The binder covers a broad face of its target, a CesT family type III secretion chaperone from Chlamydiia (the chain shown may be only one domain). Chaperones of this family hold secreted proteins ready for export. Much of the covered face is greasy β-strand, with charged residues in the nearby loops and a helical patch at one side. A good partner must therefore bury hydrophobic side chains while matching the charges around them.

Target sequence: MDRFQELLWDLGELLELPLHVDKNHACRILLDEKLSIHMEMVEERDALLLAAFLAEIPPGRFRENVLRESLKVNATHHTFGTLAYIEKINTLVMHRYIPAATLTGEKLAEILEGFIVEADQWREAIQNGQAAPSEYLKTHGGQPSPYSIPPQRP

Starting binder, 71 residues: RVIRQDDELEDDEEYNRAINALKRVLNGGVLSDDDTVILFYGVPDDDDDDDDIVYYLAIITAEGTEIIRIQ

This is the structural model for those sequences.
Amino acid sequence: MDRFQELLWDLGELLELPLHVDKNHACRILLDEKLSIHMEMVEERDALLLAAFLAEIPPGRFRENVLRESLKVNATHHTFGTLAYIEKINTLVMHRYIPAATLTGEKLAEILEGFIVEADQWREAIQNGQAAPSEYLKTHGGQPSPYSIPPQRP
Amino acid sequence: RVIRQDDELEDDEEYNRAINALKRVLNGGVLSDDDTVILFYGVPDDDDDDDDIVYYLAIITAEGTEIIRIQ
Repeated sequence: MDRFQELLWDLGELLELPLHVDKNHACRILLDEKLSIHMEMVEERDALLLAAFLAEIPPGRFRENVLRESLKVNATHHTFGTLAYIEKINTLVMHRYIPAATLTGEKLAEILEGFIVEADQWREAIQNGQAAPSEYLKTHGGQPSPYSIPPQRP
Repeated sequence: RVIRQDDELEDDEEYNRAINALKRVLNGGVLSDDDTVILFYGVPDDDDDDDDIVYYLAIITAEGTEIIRIQ
């Protein structure tokens, strides 16, 4: 039994949900039929990949705003996951590598809980037409730029 | 709250391609011709006492990585 199978066994015990490694060497869970979380041990990194496909983003001004707010959040907040954009599928994703050497089922469950909460907040915000979860739109007084992406040269 | 393992994505070529593209970018590799991944990050400007953030886009394609400083 490899370490990913053992990790999923321990996690599954904590979640009261038997988990198995699929034919693609990953484990994918679905929450409330809405949020898919991908787990995969990446041996060349000695780390577990967490990834969530948060939302497809309608093109135009809203997409630019979502990408701008994602950039700001990645740069300025402690988060359980890092935001990225996959252009071909027009999808905002959240990802994280977790070092495998000391990873336990309990540690993974803790990280996963926070990862899921943040991922679901982004999914819901975008579905409601918000460029980011409302808590990330709170700034102290000052002059935050209404445009996060500076003008590009012609 | 309903949590289940989702076996339907095992055969979804678009999903698997997207995951592989993400993995390849995060491991420092290059992508196939049709894939583009954009990473967002900012680095605090350590040399100033301001809270300035320098923003970067990393645009990863089959030709390699283009890093664009924004600000």

Everything here is computed, not measured: a model predicted the complexes, and the changes in binding come from scoring those predicted interfaces.

In the starting design, strand 1 of the binder paired with the target through backbone hydrogen bonds, and Ile3 sat on the target's Leu17, Ile29 and Leu31. Helix 1 laid Tyr15, Ala18 and Ile19 against Phe53, while Lys23 formed a salt bridge with the target's Glu40. Strand 2 paired with Tyr85 and Glu87 of the target and placed Phe40 on the helical patch around Leu71. Each step below compares a variant with the parent, the best design up to that point.

## Step 1: A18S and Q71A

A18S lay on helix 1 and Q71A at the end of the chain. Together they left predicted binding about the same, and the parent was kept. Ser18 still packed on the target's Phe53, as Ala18 had, and neither Gln71 nor Ala71 had a steady contact. Tyr15 lost its hydrogen bond to the target's His38. Serine is nearly as small as alanine, which may be why so little changed.

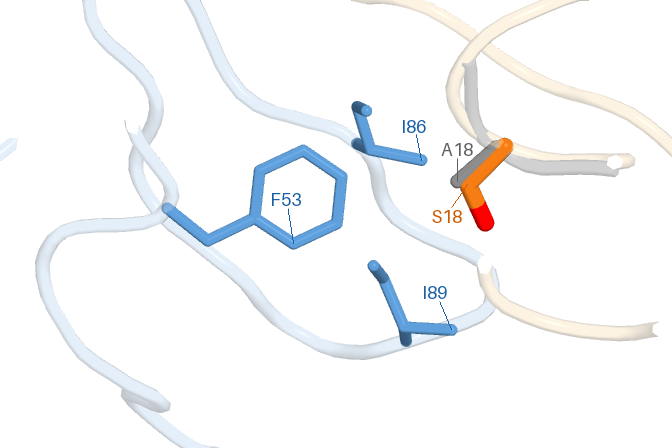
Close-up of A18S beside the target's Phe53, Ile86 and Ile89, with the old side chain in gray, the new one in orange and the target's residues in blue. Each close-up shows one of several predicted models, with close polar atoms joined by dashes; the text counts only contacts that most of the models share.

## Step 2: F40I and I70Y

F40I changed strand 2 and I70Y the C-terminal loop. The predicted effect of the pair was neutral, so the parent stayed. Phe40 had packed on the target's Leu67, Ser70, Leu71, Leu83, Ala84 and Tyr85. Ile40 kept only the first three, along with the backbone hydrogen bond to Asn74. Tyr70 gained packing on Arg68 and Leu71, where Ile70 had no steady contact. That gain may have offset the smaller side chain at position 40.

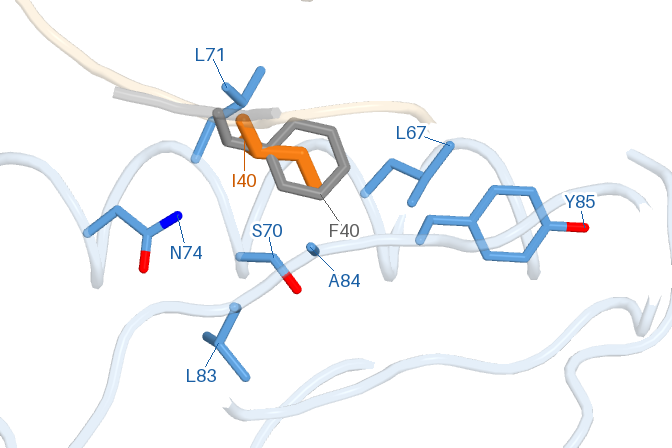
Close-up of F40I with the target's Leu67, Ser70, Leu71, Asn74, Leu83, Ala84 and Tyr85.

## Step 3: K23Y and F40W

K23Y was on helix 1 and F40W on strand 2. This pair was predicted to diminish binding, and it was dropped. In the parent, Lys23 packed on the target's Glu40 and Leu49 and formed a salt bridge with Glu40, while Phe40 covered the patch around Leu71. The model could not place the variant reliably, so its new contacts are unknown. Tyrosine cannot replace lysine's positive charge opposite Glu40, a likely handicap, but the step does not separate the two mutations.

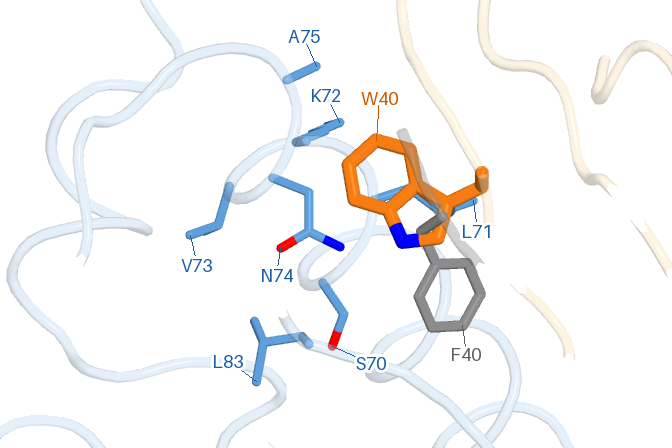
Close-up of F40W with the target's Ser70, Leu71, Lys72, Val73, Asn74, Ala75 and Leu83.

## Step 4: Q71R

Q71R, a single mutation, changed the binder's last residue. Predicted binding hardly moved, and the parent remained in place. Gln71 had no steady contact with the target. Arg71 came close to the target's Arg68, which is also positive, so the added charge probably found no useful partner there.

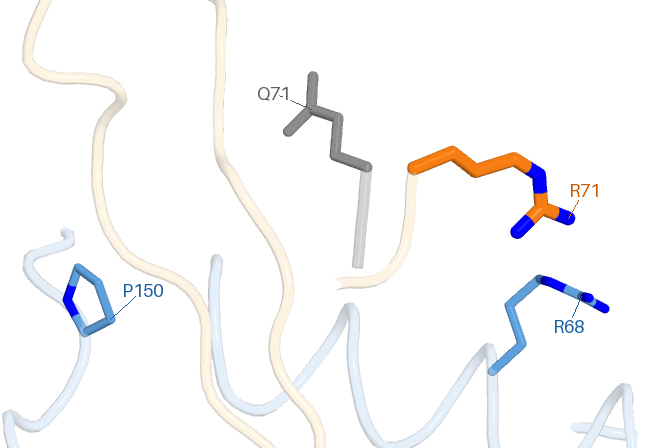
Close-up of Q71R with the target's Arg68 and Pro150.

## Step 5: I3R, Y15R and F40L

I3R fell on strand 1, Y15R on helix 1 and F40L on strand 2. The predicted effect of the three together was negative, and the parent was retained. Ile3 had packed on the target's Leu17, Ile29 and Leu31, and Tyr15 on Arg28, His38 and Phe53, with a hydrogen bond to His38. No trustworthy placement came out for the variant. Two arginines replacing side chains in largely greasy surroundings are a plausible cause, though the mutations were not tested apart.

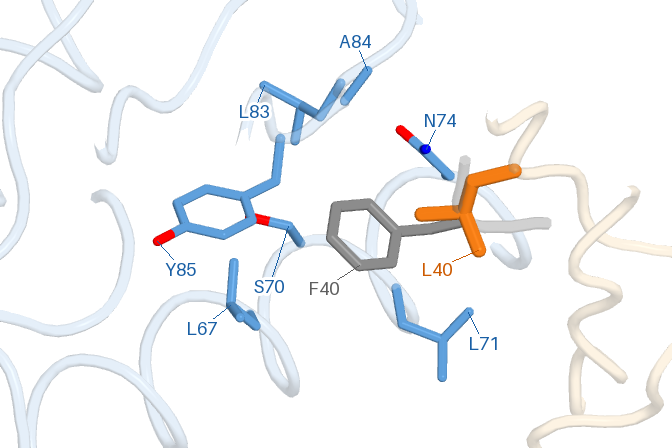
Close-up of F40L, laid onto the earlier design's pose, with the target's Leu67, Ser70, Leu71, Asn74, Leu83, Ala84 and Tyr85.

## Step 6: Q5E, E8S and F40L

Q5E was on strand 1, E8S in the loop after it and F40L on strand 2. This trio was predicted to boost binding and became the new parent. Glu5 kept Gln5's packing on the target's Leu19 and His20 and its hydrogen bonds to His20, but lost contact with Cys27. Position 8 had no steady contact before or after. Leu40 held on to Leu67, Leu71 and the backbone hydrogen bond to Asn74, giving up the rest of phenylalanine's packing. Elsewhere, Asp6 gained a hydrogen bond to the target's Ser36. A negative charge beside His20 may have helped, but the credit cannot be divided.

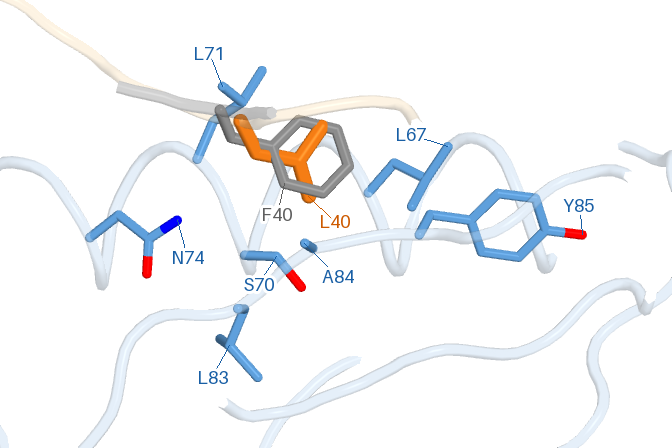
Close-up of F40L with the target's Leu67, Ser70, Leu71, Asn74, Leu83, Ala84 and Tyr85.

## Step 7: K23R and Y56L

K23R altered helix 1 and Y56L strand 3. Predicted binding came out level with the parent, which was kept. Arg23 preserved the salt bridge with the target's Glu40 but exchanged packing on Glu40 and Leu49 for packing on Val42. Tyr56 and Leu56 each made only slight contact with Leu71. Keeping the positive charge at position 23 probably explains why the change was tolerated.

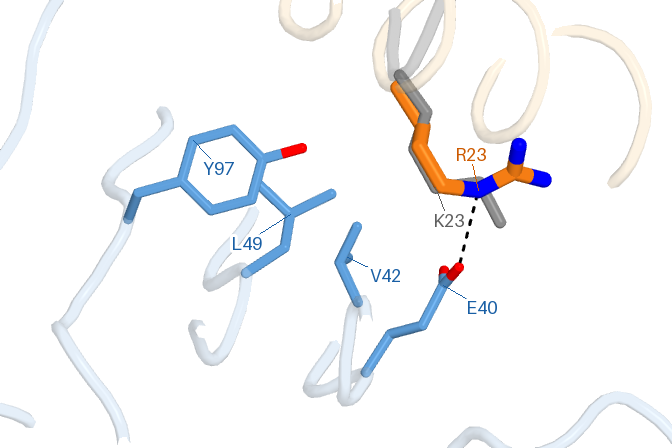
Close-up of K23R with the target's Glu40, Val42, Leu49 and Tyr97.

## Step 8: E10D

E10D shortened an acidic side chain in the loop before helix 1. It was predicted to diminish binding, and the parent stayed. Glu10 had packed on the target's Asp22 and Lys23, and its side chain had hydrogen-bonded to the backbone of Lys23. Asp10 lost those contacts, though it gained a salt bridge with Arg28 and kept the backbone hydrogen bond to Asn24. Both acids sat close to the like-charged Asp22. The shorter side chain probably reached too little of this loop, and the new salt bridge did not make up for it.

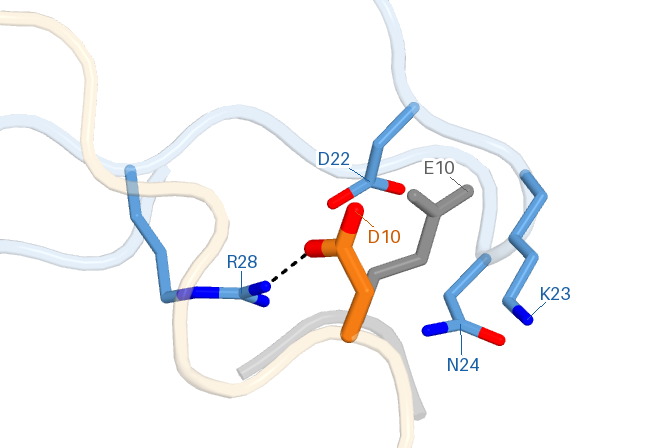
Close-up of E10D with the target's Asp22, Lys23, Asn24 and Arg28.

## Step 9: I70V

I70V trimmed one carbon from a side chain in the C-terminal loop. For this lone mutation the predicted effect was positive, and the variant became the parent. Ile70 had only grazed the target's Leu71, whereas Val70 packed on it. Tyr55 also regained Ala75, while Leu40 lost Leu67. The smaller hydrophobic side chain may simply have fitted better against Leu71.

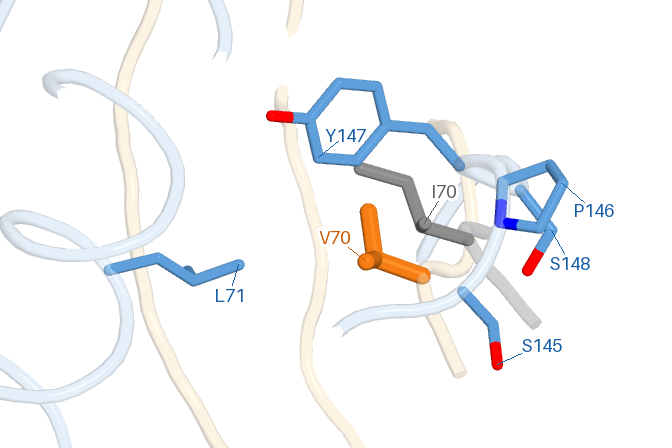
Close-up of I70V with the target's Leu71, Ser145, Pro146, Tyr147 and Ser148.

## Step 10: I19M and D35F

I19M was on helix 1 and D35F in the loop leading into strand 2. The two were predicted to boost binding and were carried forward together. Met19 kept Ile19's packing on the target's His38 and Phe53 and added Ala51. Asp35 had made only faint contact with Lys88, but Phe35 packed on both Ile86 and Lys88. More hydrophobic contact at both sites is the likely reason, with the share of each unknown.

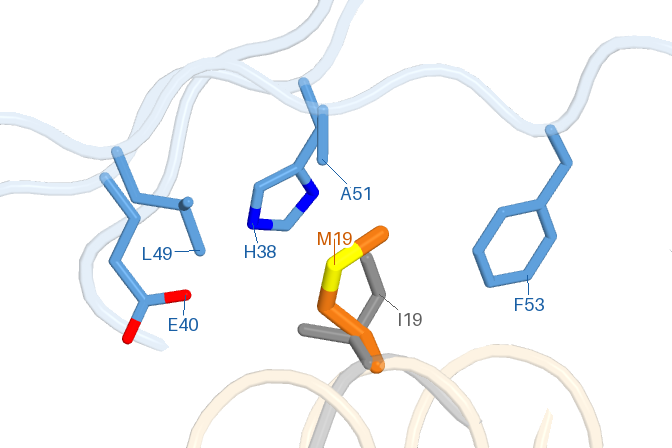
Close-up of I19M with the target's His38, Glu40, Leu49, Ala51 and Phe53.

## Step 11: V30P

V30P placed a proline in the loop between helix 1 and strand 2. On its own, it had a negative predicted effect, and the parent was kept. Neither Val30 nor Pro30 had a steady contact with the target. The losses were elsewhere: Leu22 no longer packed on the target's Val93, nor Lys23 on Val42. The contacts do not show why a change at position 30 should cause this.

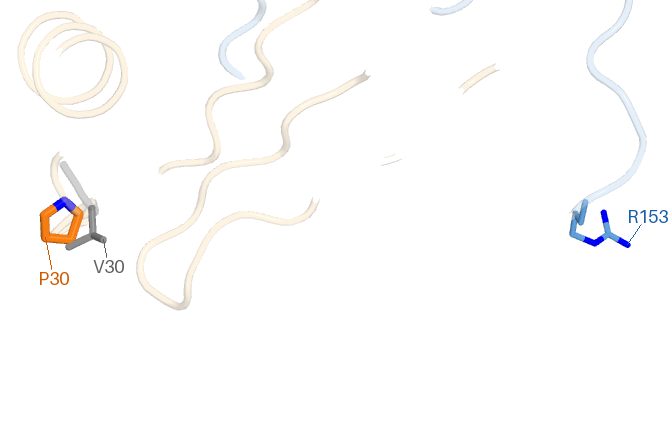
Close-up of V30P with the target's Arg153.

## Step 12: Y41N

Y41N replaced an aromatic residue on strand 2 with a small polar one. The variant was predicted to bind less well and was set aside. Both Tyr41 and Asn41 made only marginal contact with the target's Leu71. Leu40 gained Leu83 and Ala84, but Leu22 lost Val93 and Lys23 lost Val42. A polar side chain may suit the neighborhood of Leu71 less well, though the contacts give only weak support for that.

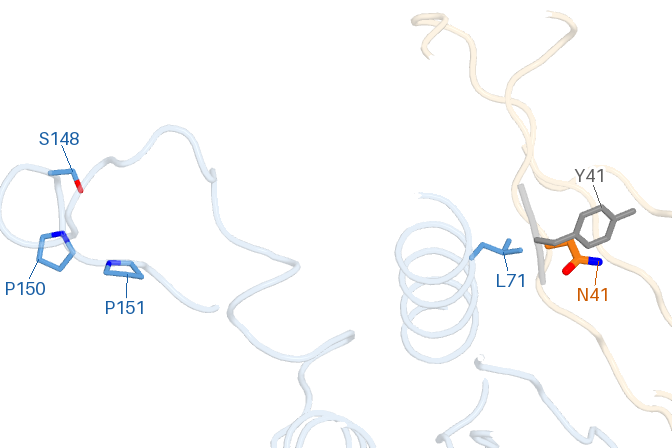
Close-up of Y41N with the target's Leu71, Ser148, Pro150 and Pro151.

## Step 13: A18L

A18L put a larger hydrophobic residue on helix 1. The predicted effect was negative, so the parent was unchanged. Leu18 kept Ala18's packing on the target's Phe53 and added Ile89. Meanwhile Glu14 lost Ile89, and Leu22 lost both Val93 and His95, although Tyr15 gained packing on His38. The extra bulk may have disturbed its neighbors on the helix.

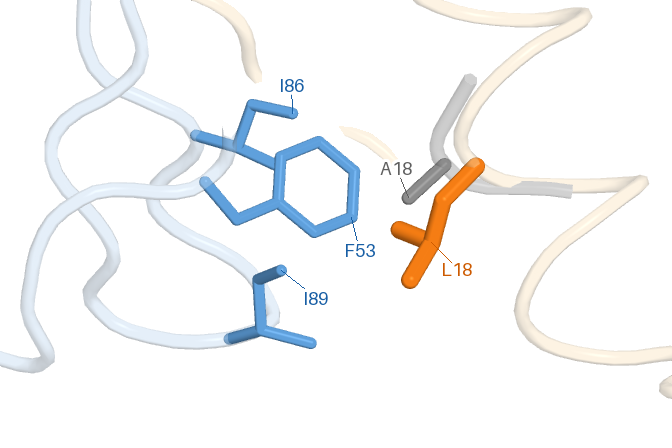
Close-up of A18L with the target's Phe53, Ile86 and Ile89.

## Step 14: R1L

R1L exchanged the positively charged first residue for a neutral, greasy one. It was predicted to diminish binding, and the parent held. Arg1 and Leu1 both packed on the target's Leu31. Other positions lost contacts: Asp6 with Ile29, Lys23 with Val42, and Asn27 its hydrogen bond to Glu44. Losing a positive charge near the target's acidic Asp32 and Glu113 may have contributed, though the parent showed no salt bridge there.

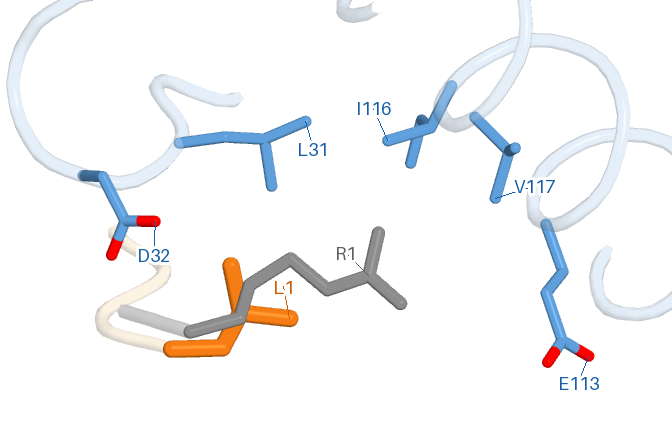
Close-up of R1L with the target's Leu31, Asp32, Glu113, Ile116 and Val117.

## Step 15: V25A and V30P

V25A, on helix 1, was combined with V30P, the loop mutation from step 11. Together they were predicted to boost binding, and the pair became the new parent. Neither position had a steady contact with the target, before or after. Tyr15 gained packing on His38 and Ile53 on Ala75, while Lys23 lost Val42 and Asn27 lost its contacts with Glu44 and Arg45. V30P alone had scored worse against this same parent, so adding V25A reversed the result. The contacts do not explain how, and V25A was not tried alone.

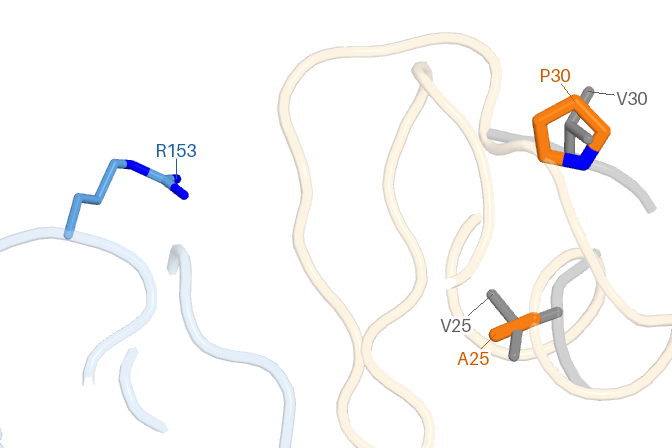
Close-up of V30P and V25A with the target's Arg153.

## Step 16: R4H, I38L and Q71A

R4H was on strand 1, I38L on strand 2 and Q71A at the chain's end. The combination was predicted to weaken binding, and the parent was kept. His4 retained the backbone pairing with the target's Leu30 but lost Arg4's packing on Leu30 and its salt bridge with Glu33. Leu38 kept Ile38's contacts with Tyr85, and position 71 again had no steady contact. Ile3 lost Leu15 and Leu17 but gained Ile29, and Tyr15 lost its packing on His38. The missing salt bridge is the likeliest cause, though the mutations were not separated.

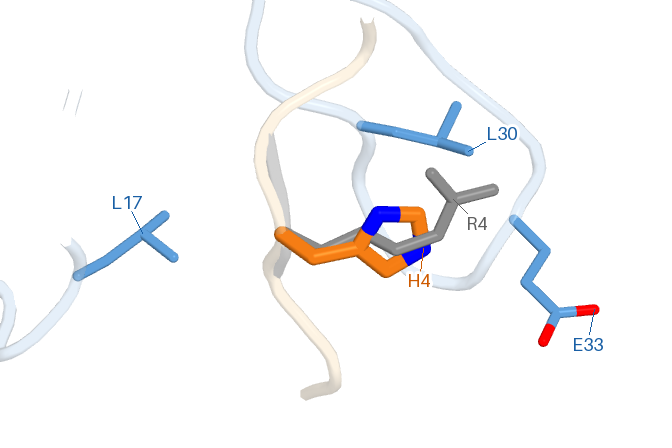
Close-up of R4H with the target's Leu17, Leu30 and Glu33.

## The best design

The best design was the one from step 15, predicted to bind far better than the start. It carries Q5E, E8S, I19M, V25A, V30P, D35F, F40L and I70V.

Final binder: RVIREDDSLEDDEEYNRAMNALKRALNGGPLSDDFTVILLYGVPDDDDDDDDIVYYLAIITAEGTEIIRVQ

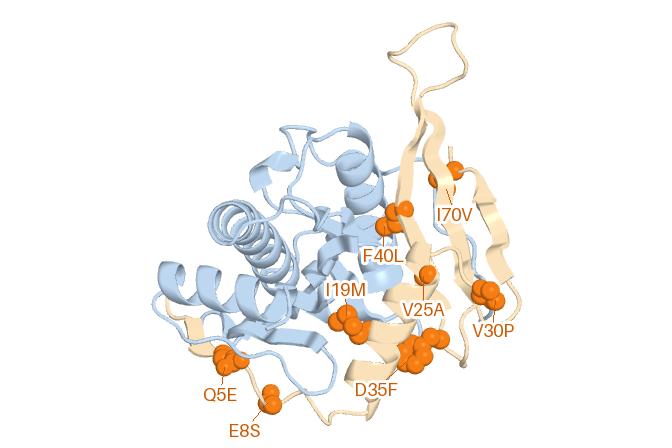
The whole final complex, with the target in pale blue, the binder in pale orange and the side chains that differ from the start as orange spheres.

## What this target wants from a binder

The predictions favor a binder whose strands pair with the target's strand edges and whose helix lies across the greasy sheet. On strand 1, position 3 calls for a hydrophobic residue against Leu15, Leu17 and Leu31. Position 4 seems to want arginine, which pairs with Glu33. Glutamate at position 5 works beside His20, though it was tested only in company.

On the helix, position 18 should stay small: serine was tolerated, leucine was not. Position 19 can take a long hydrophobic residue such as methionine, and position 23 appears to need a positive charge facing Glu40. Position 15 favors an aromatic residue over Phe53 and His38.

Around the target's Leu71, moderate hydrophobic residues look best. Valine at position 70 has the clearest support, having been tested alone. Leucine at position 40 appeared in both a better and a worse combination, so its own effect is uncertain. Phenylalanine at position 35 may help by covering Ile86 and Lys88.

In the loops, glutamate at position 10 is favored over aspartate, and arginine at position 1 over leucine. The predictions warn against placing arginine where the binder meets greasy strands, or giving up charges that already have partners. They also show that residues without direct contact can matter: proline at position 30 was favorable only alongside alanine at position 25.